Interviewer: The target is an RNase H type-1 domain-containing protein from Enterococcaceae: MRNFMIKINTDASTHPKHKVSVGCFIIKKEDQTIVETFPLDATDNHVAEFQTMILALEYCLQNNWQKDLIFIYSDSSIVVKSFHKRYVKKDVFLPLLSKLLVLSQEFSDLTIEWIPQESNKMADHHAKQELKKELKRQKKSPK

The starting minibinder is: MKELSIKFRRGGFEYVAYFDEEEDDFYIAVEPIKKNPTAEELEAAFKFGEKILDEFKELYEEQ

Co-folded model of the target and the binder:
Amino acid sequence: MRNFMIKINTDASTHPKHKVSVGCFIIKKEDQTIVETFPLDATDNHVAEFQTMILALEYCLQNNWQKDLIFIYSDSSIVVKSFHKRYVKKDVFLPLLSKLLVLSQEFSDLTIEWIPQESNKMADHHAKQELKKELKRQKKSPK
Amino acid sequence: MKELSIKFRRGGFEYVAYFDEEEDDFYIAVEPIKKNPTAEELEAAFKFGEKILDEFKELYEEQ
Repeated sequence: MRNFMIKINTDASTHPKHKVSVGCFIIKKEDQTIVETFPLDATDNHVAEFQTMILALEYCLQNNWQKDLIFIYSDSSIVVKSFHKRYVKKDVFLPLLSKLLVLSQEFSDLTIEWIPQESNKMADHHAKQELKKELKRQKKSPK
Repeated sequence: MKELSIKFRRGGFEYVAYFDEEEDDFYIAVEPIKKNPTAEELEAAFKFGEKILDEFKELYEEQ
């Protein structure tokens, strides 16, 4: 099995009024760049940030990258700090953190680090653009 | 300087309640002793750990 360096940027965007969230992760592996965007059920941006990182790890497992050297970057201090401390005080985040911690055990060399928002602009851009599309889709499909 | 903690082992997990000086708050460390816990098992362990943390807070504040 070949070991690769994989760099992943994650971000989420939530419309505060309409309570709609989307996530994005950008994966750089070898000479490939993968951009995935997706709607999320979350109405809180911190929950959406957790969900996005979980989905990024699940994507890696689906592609059998768990033995590779993986760096994941987020501008969410609560996600990164809670992962490093292995605890988060708010009950709403505990099931998300628990899932993240269990998923992380499947990986041989996983690093999760915080980056400033200005260093995460491409993931932010894609999440915001997909949020606009998701808002339009919801207006065309009456609930 | 208070150097208090509570350590407890139950159901394949080890619990350490303490005051985290860096965060200026009470924390519960939950470490699996069992291999490959599920996310549901770990979440349940954290919820049990919060009860241990509540007891620790009361002891800490009685000092």

All structures and binding effects here are computed predictions rather than laboratory measurements.

Does the P32I+A39Q design lose affinity for the target?

Designer: No, it gains a great deal of predicted affinity and becomes the running best. The starting design has no reliable binding pose. Now I32, on the binder's third strand, rests against target L101 and Q105. Q39, on its first helix, meets target S98 and K99 and hydrogen-bonds to the P95 backbone. Isoleucine generally suits a strand better than proline, but either mutation could drive the gain.

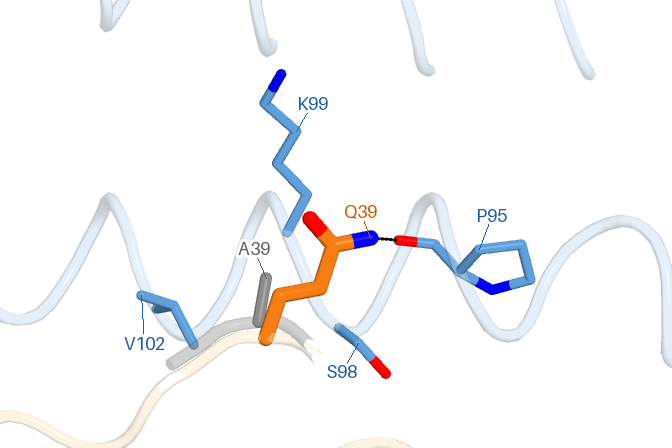
A39Q near target P95, S98, K99 and V102, with the old side chain gray, the new one orange and target residues blue. Here and below, any dashes link polar atoms that lie close in one sampled model; a bond that most other predictions lack is treated as absent in the text.

Interviewer: Which way does binding move with E50Y?

Designer: Upward, in the prediction, so we keep it. On the first helix, E50 puts a negative charge near target D91. Tyrosine removes that likely repulsion, lies against target Y87 and hydrogen-bonds to the V88 backbone.

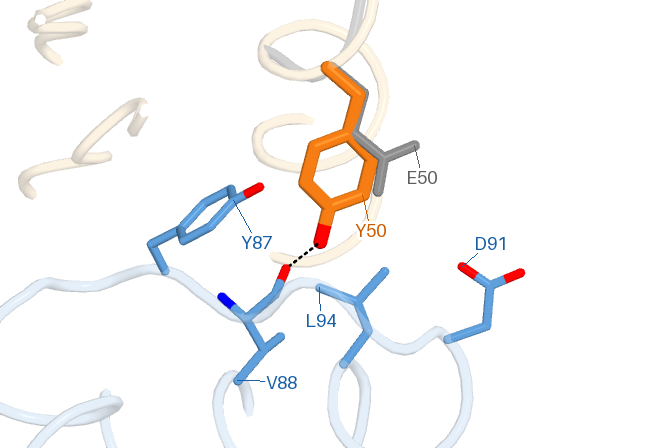
E50Y with target Y87, V88, D91 and L94.

Interviewer: Is F26Y+I32V worse at binding than the running best?

Designer: Yes, it is predicted to be far worse, with no dependable pose. On the third strand, F26 only grazes target Y87, while I32 contacts target L101 and Q105. Valine may be too short, or the added hydroxyl may fit poorly.

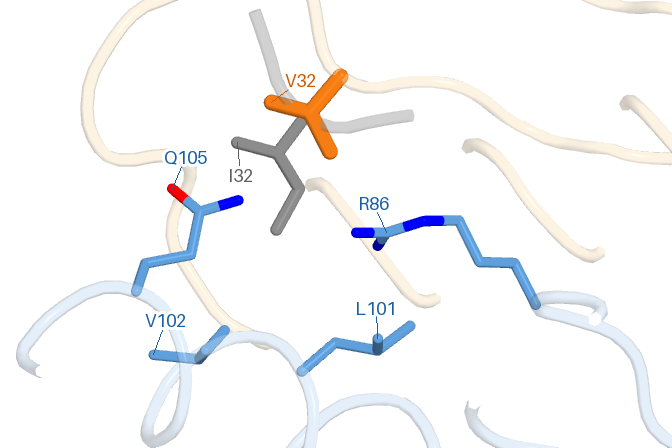
I32V with target R86, L101, V102 and Q105.

Interviewer: Does L42Q+K47Y lose affinity?

Designer: Yes, predicted affinity falls. Both helix positions keep their target partners: S98, L101 and V102 for position 42, and L94 for 47. Polar glutamine may suit that largely nonpolar patch less well than leucine, though the tyrosine could also be responsible.

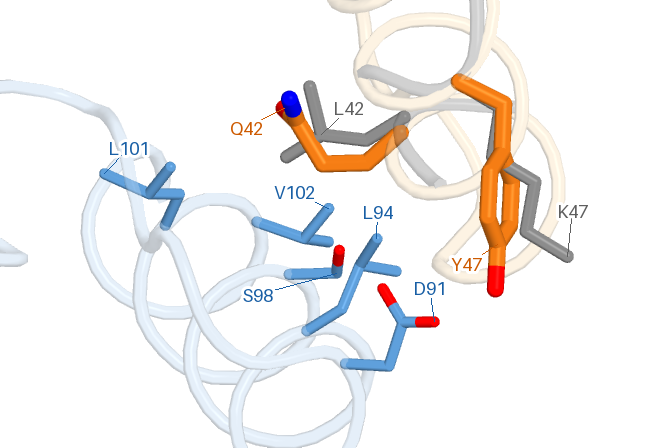
L42Q+K47Y with target D91, L94, S98, L101 and V102.

Interviewer: In which direction, if any, does D24K+P37V shift binding?

Designer: Neither, by much, in the prediction, so the running best stands. Strand position 24 makes no lasting target contact with either charge, and loop position 37 just brushes target V102 before and after. Elsewhere, binder E22 gains a salt bridge to target K85, while binder E31 and I32 lose some packing.

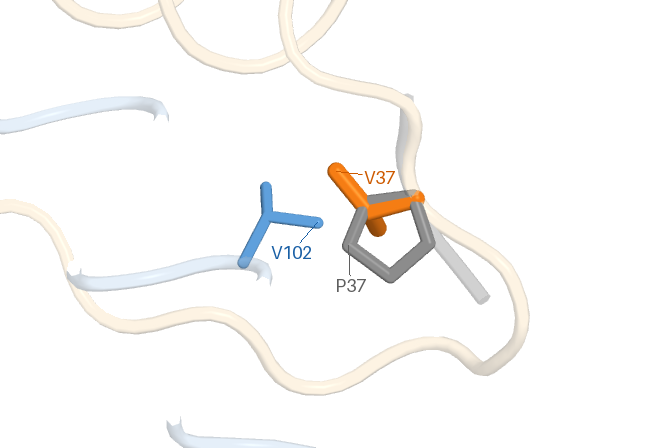
P37V with target V102.

Interviewer: Is E31F+E43Q a weaker binder than the running best?

Designer: Yes, it is modelled as weaker. On the third strand, F31 still lies against target R86 but cannot form glutamate's salt bridge. Helix position 43 stays on target P95, while binder F46 loses target L97. The missing salt bridge is a possible cause, though it isn't isolated.

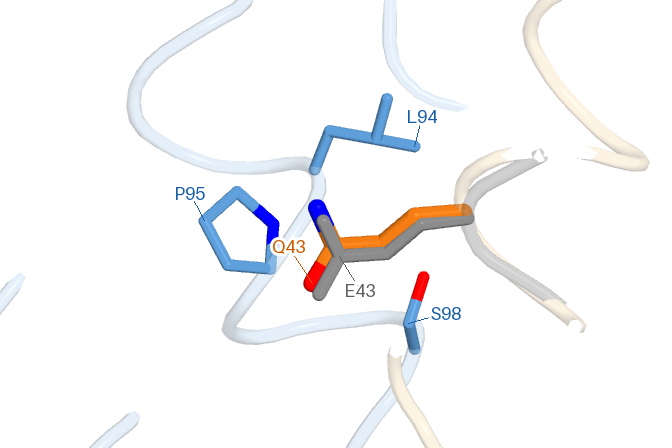
E43Q with target L94, P95 and S98.

Interviewer: Does E31D+Y50F cost affinity?

Designer: Yes, the predicted loss is large. D31 preserves the packing and salt bridge with target R86. F50 contacts target Y87 and L94, but the hydrogen bond to the V88 backbone is gone. That points toward the tyrosine hydroxyl, although the shorter aspartate may contribute.

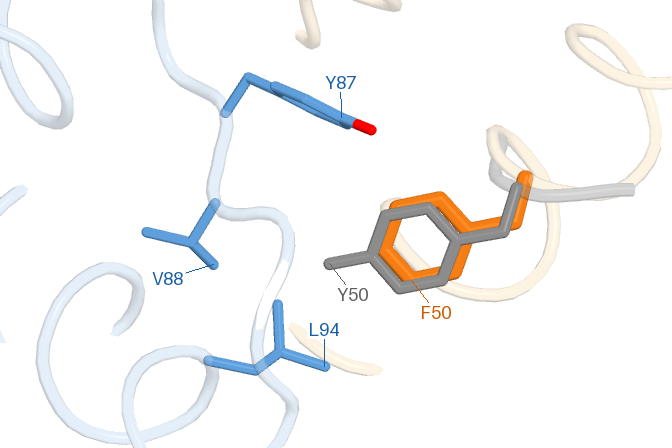
Y50F with target Y87, V88 and L94.

Interviewer: Where does D20E+E31H take binding?

Designer: Downward: computed binding deteriorates. On the second strand, E20 retains aspartate's salt bridge to target K85. H31 only skims target R86, giving up glutamate's packing and charge pairing, which may explain the decline. Binder E23 also stops packing against target K81.

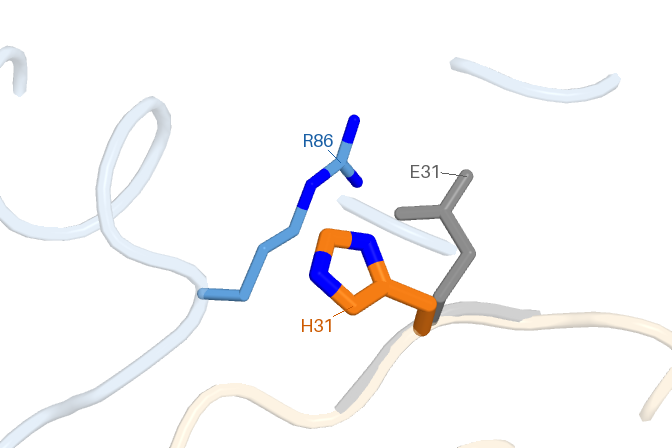
E31H with target R86.

Interviewer: Is F26M+E43Q worse than the running best?

Designer: Yes, predicted binding is much worse. M26 loses phenylalanine's faint contact with target Y87, while Q43 touches target L94 as well as P95. Other contacts rearrange: binder E23 leaves target K81 and binder Y27 leaves target K85, while binder Y18, D20 and E22 gain partners. These mixed changes don't clearly explain so large a drop.

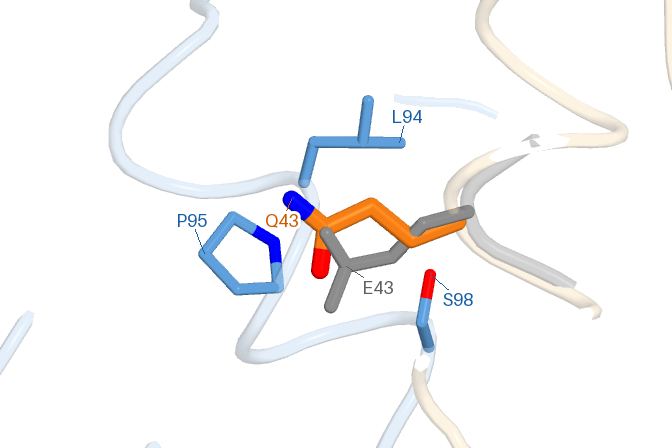
E43Q with target L94, P95 and S98.

Interviewer: Does D25L+Q39E lose affinity?

Designer: Yes, predicted affinity drops sharply, and no convincing pose remains. On the third strand, leucine cannot replace D25's salt bridge to target K89. Glutamate at 39 lacks the amide that can donate a hydrogen bond to the target's P95 backbone. Either loss could matter.

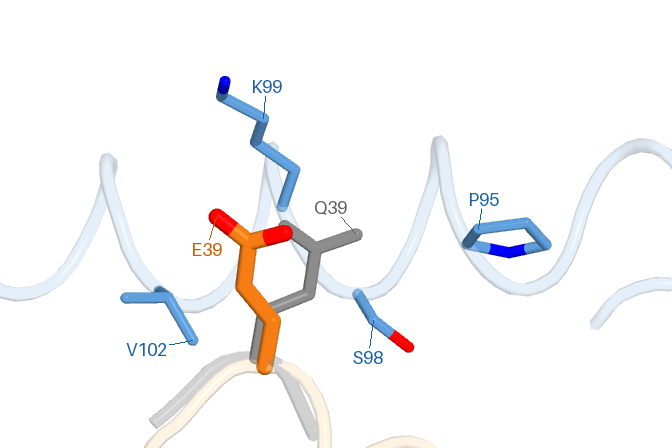
Q39E with target P95, S98, K99 and V102.

Interviewer: Which direction does Y27K+E43Q go?

Designer: Steeply downward in modelled binding, and the pose becomes uncertain. Y27, on the third strand, normally sits against target K85 and Y87. Lysine removes that ring and may repel K85. E43Q, beside target P95, also appears in two earlier unfavorable designs, so it could share the blame.

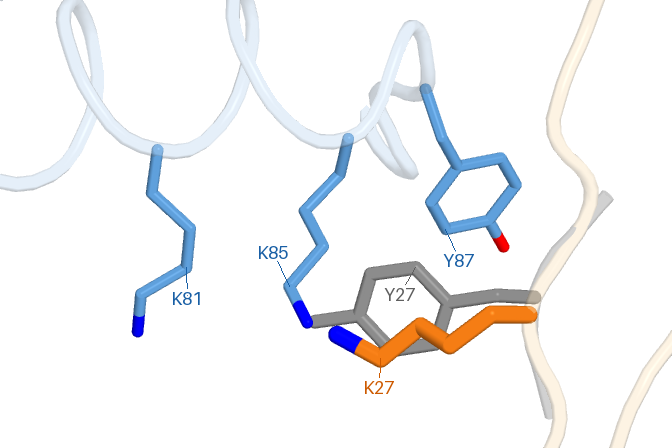
Y27K, laid onto the earlier design's pose, with target K81, K85 and Y87.

Interviewer: Is F26I alone worse at binding than the running best?

Designer: No, the predictions are comparable, and it isn't kept. I26 has no persistent target contact, suggesting that phenylalanine's glancing touch on target Y87 is dispensable. Binder E23 and D25 lose their salt bridges, perhaps offset by new contacts from binder M1, E22 and A29.

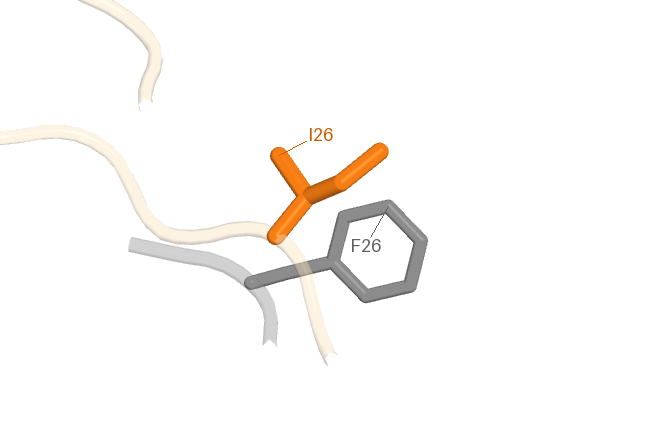
F26I, with no target residue close enough to be drawn.

Interviewer: Does D20S+Y50F give up affinity?

Designer: Yes, a great deal in the prediction, leaving no trustworthy pose. Serine removes the charge that pairs with target K85, and phenylalanine removes the hydroxyl available to the target's V88 backbone. Both designs containing Y50F fare very poorly, though each carries another mutation.

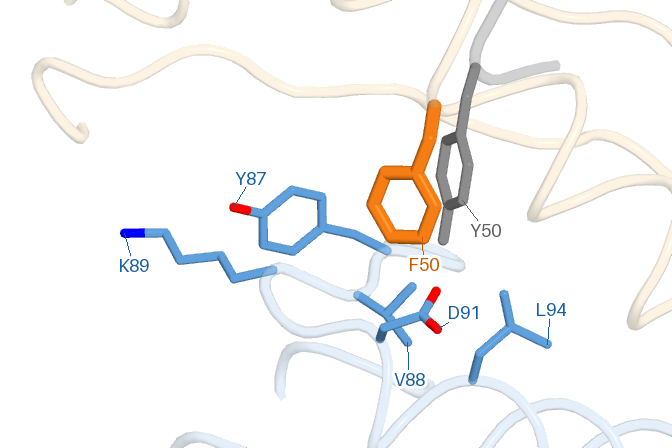
Y50F with target Y87, V88, K89, D91 and L94.

Interviewer: How does binding shift with I28V+E31T?

Designer: Upward: predicted binding improves, making this the running best. V28 keeps isoleucine's contact with target Y87. T31 trades the salt bridge with target R86 for a hydrogen bond, and binder A29 now nestles against that arginine. Valine and threonine both favor strands and may seat this one better, but I can't separate their effects.

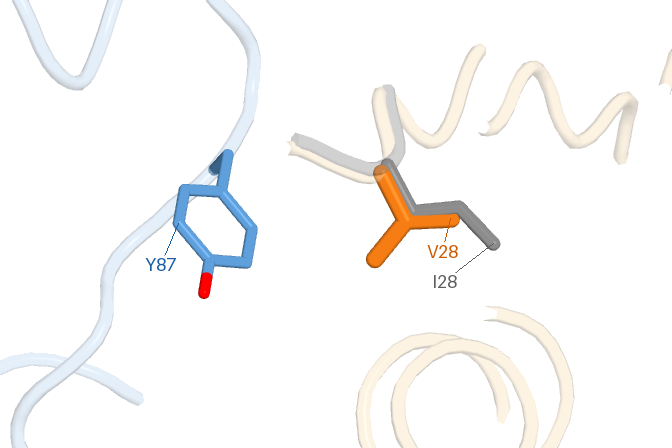
I28V with target Y87.

Interviewer: Is Y18W+Y50V worse than that new running best?

Designer: Yes, computed binding is far worse, without a credible pose. Valine offers neither Y50's ring against target Y87 nor its hydroxyl for the V88 backbone. On the second strand, Y18 makes only marginal contact with target K85, but bulkier tryptophan could also be disruptive.

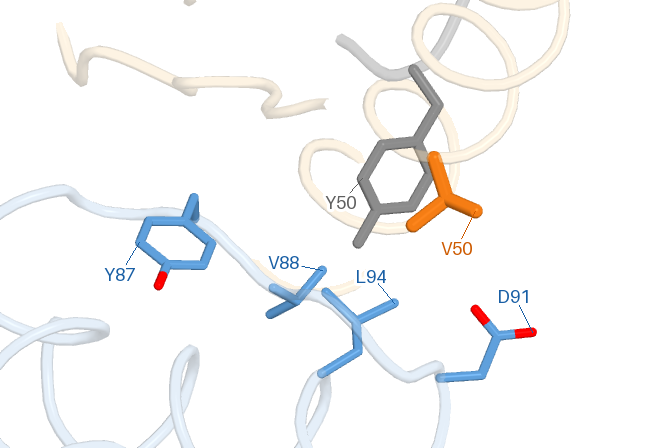
Y50V with target Y87, V88, D91 and L94.

Interviewer: Does P37V+E43I lose affinity?

Designer: No, predicted affinity is roughly preserved, and the running best stays. Position 37 still hardly reaches target V102. I43 keeps target P95 and adds L94, a reasonable partner for a nonpolar side chain. Any benefit may be cancelled as binder A29 loses target R86 and binder I32 loses target L101.

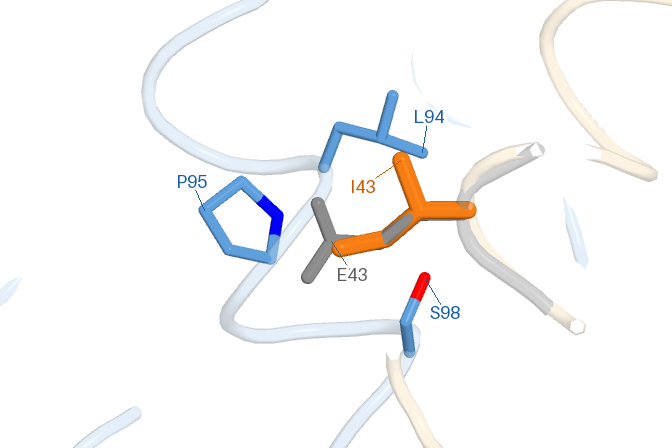
E43I with target L94, P95 and S98.

Interviewer: Which way, if any, does E23D+Q39V move binding?

Designer: There is no clear predicted change, so it isn't carried forward. In a binder loop, D23 loses glutamate's packing against target K81 but forms salt bridges to both K81 and K85. V39 gives up the hydrogen bond to target P95, keeps S98 and K99, and adds V102. The gains and losses may balance.

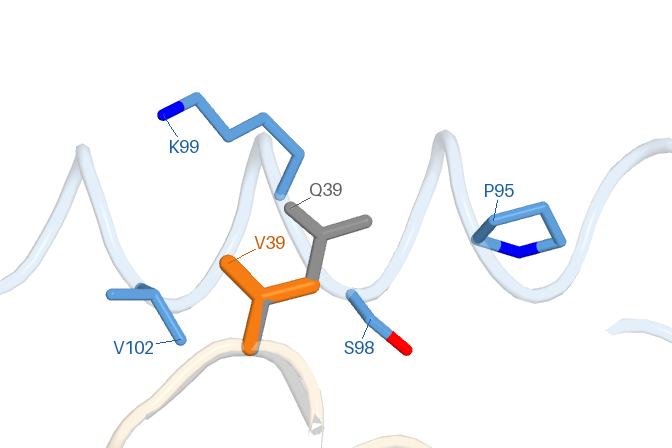
Q39V with target P95, S98, K99 and V102.

Interviewer: Which design is best overall?

Designer: The one carrying I28V+E31T+P32I+A39Q+E50Y. It is predicted to bind far better than the start, with a confidently modelled interface. Its sequence is: MKELSIKFRRGGFEYVAYFDEEEDDFYVAVTIIKKNPTQEELEAAFKFGYKILDEFKELYEEQ

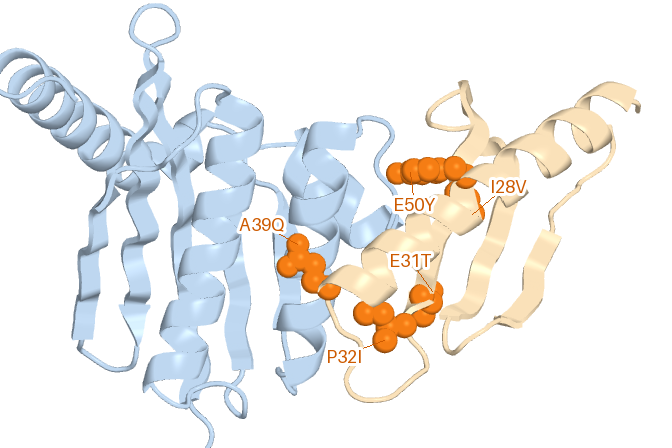
The whole final complex, with the target pale blue, the binder pale orange and side chains that differ from the start as orange spheres.

Interviewer: What does this target want from a binder?

Designer: The predictions favor a strand and a helix working together. The binder's third strand follows the target loop, with aromatic Y27 against target K85 and Y87, branched V28 on Y87, and small A29 on R86. Target R86 also hydrogen-bonds to the binder's V30 backbone and polar T31. Nonpolar I32 then reaches target L101 and Q105.

On the binder helix, they favor hydrophobic L42, F46 and L53, which between them cover target Y87, L94, L97, L101 and V102. Tyrosine is preferred at 50, offering a ring for target Y87 and a hydrogen bond to the V88 backbone. Binder Q39 bonds to the target's P95 backbone, though valine is tolerated alongside E23D. Acidic binder residues at 20, 23 and 25 complement target K85, K81 and K89, respectively.

The predictions argue against a negative charge at binder position 50. Less certainly, because those mutations come in pairs, they also disfavor phenylalanine or valine there, glutamine at 42 or 43, lysine at 27, glutamate at 39, shortening I32, and removing the acids at 20 or 25.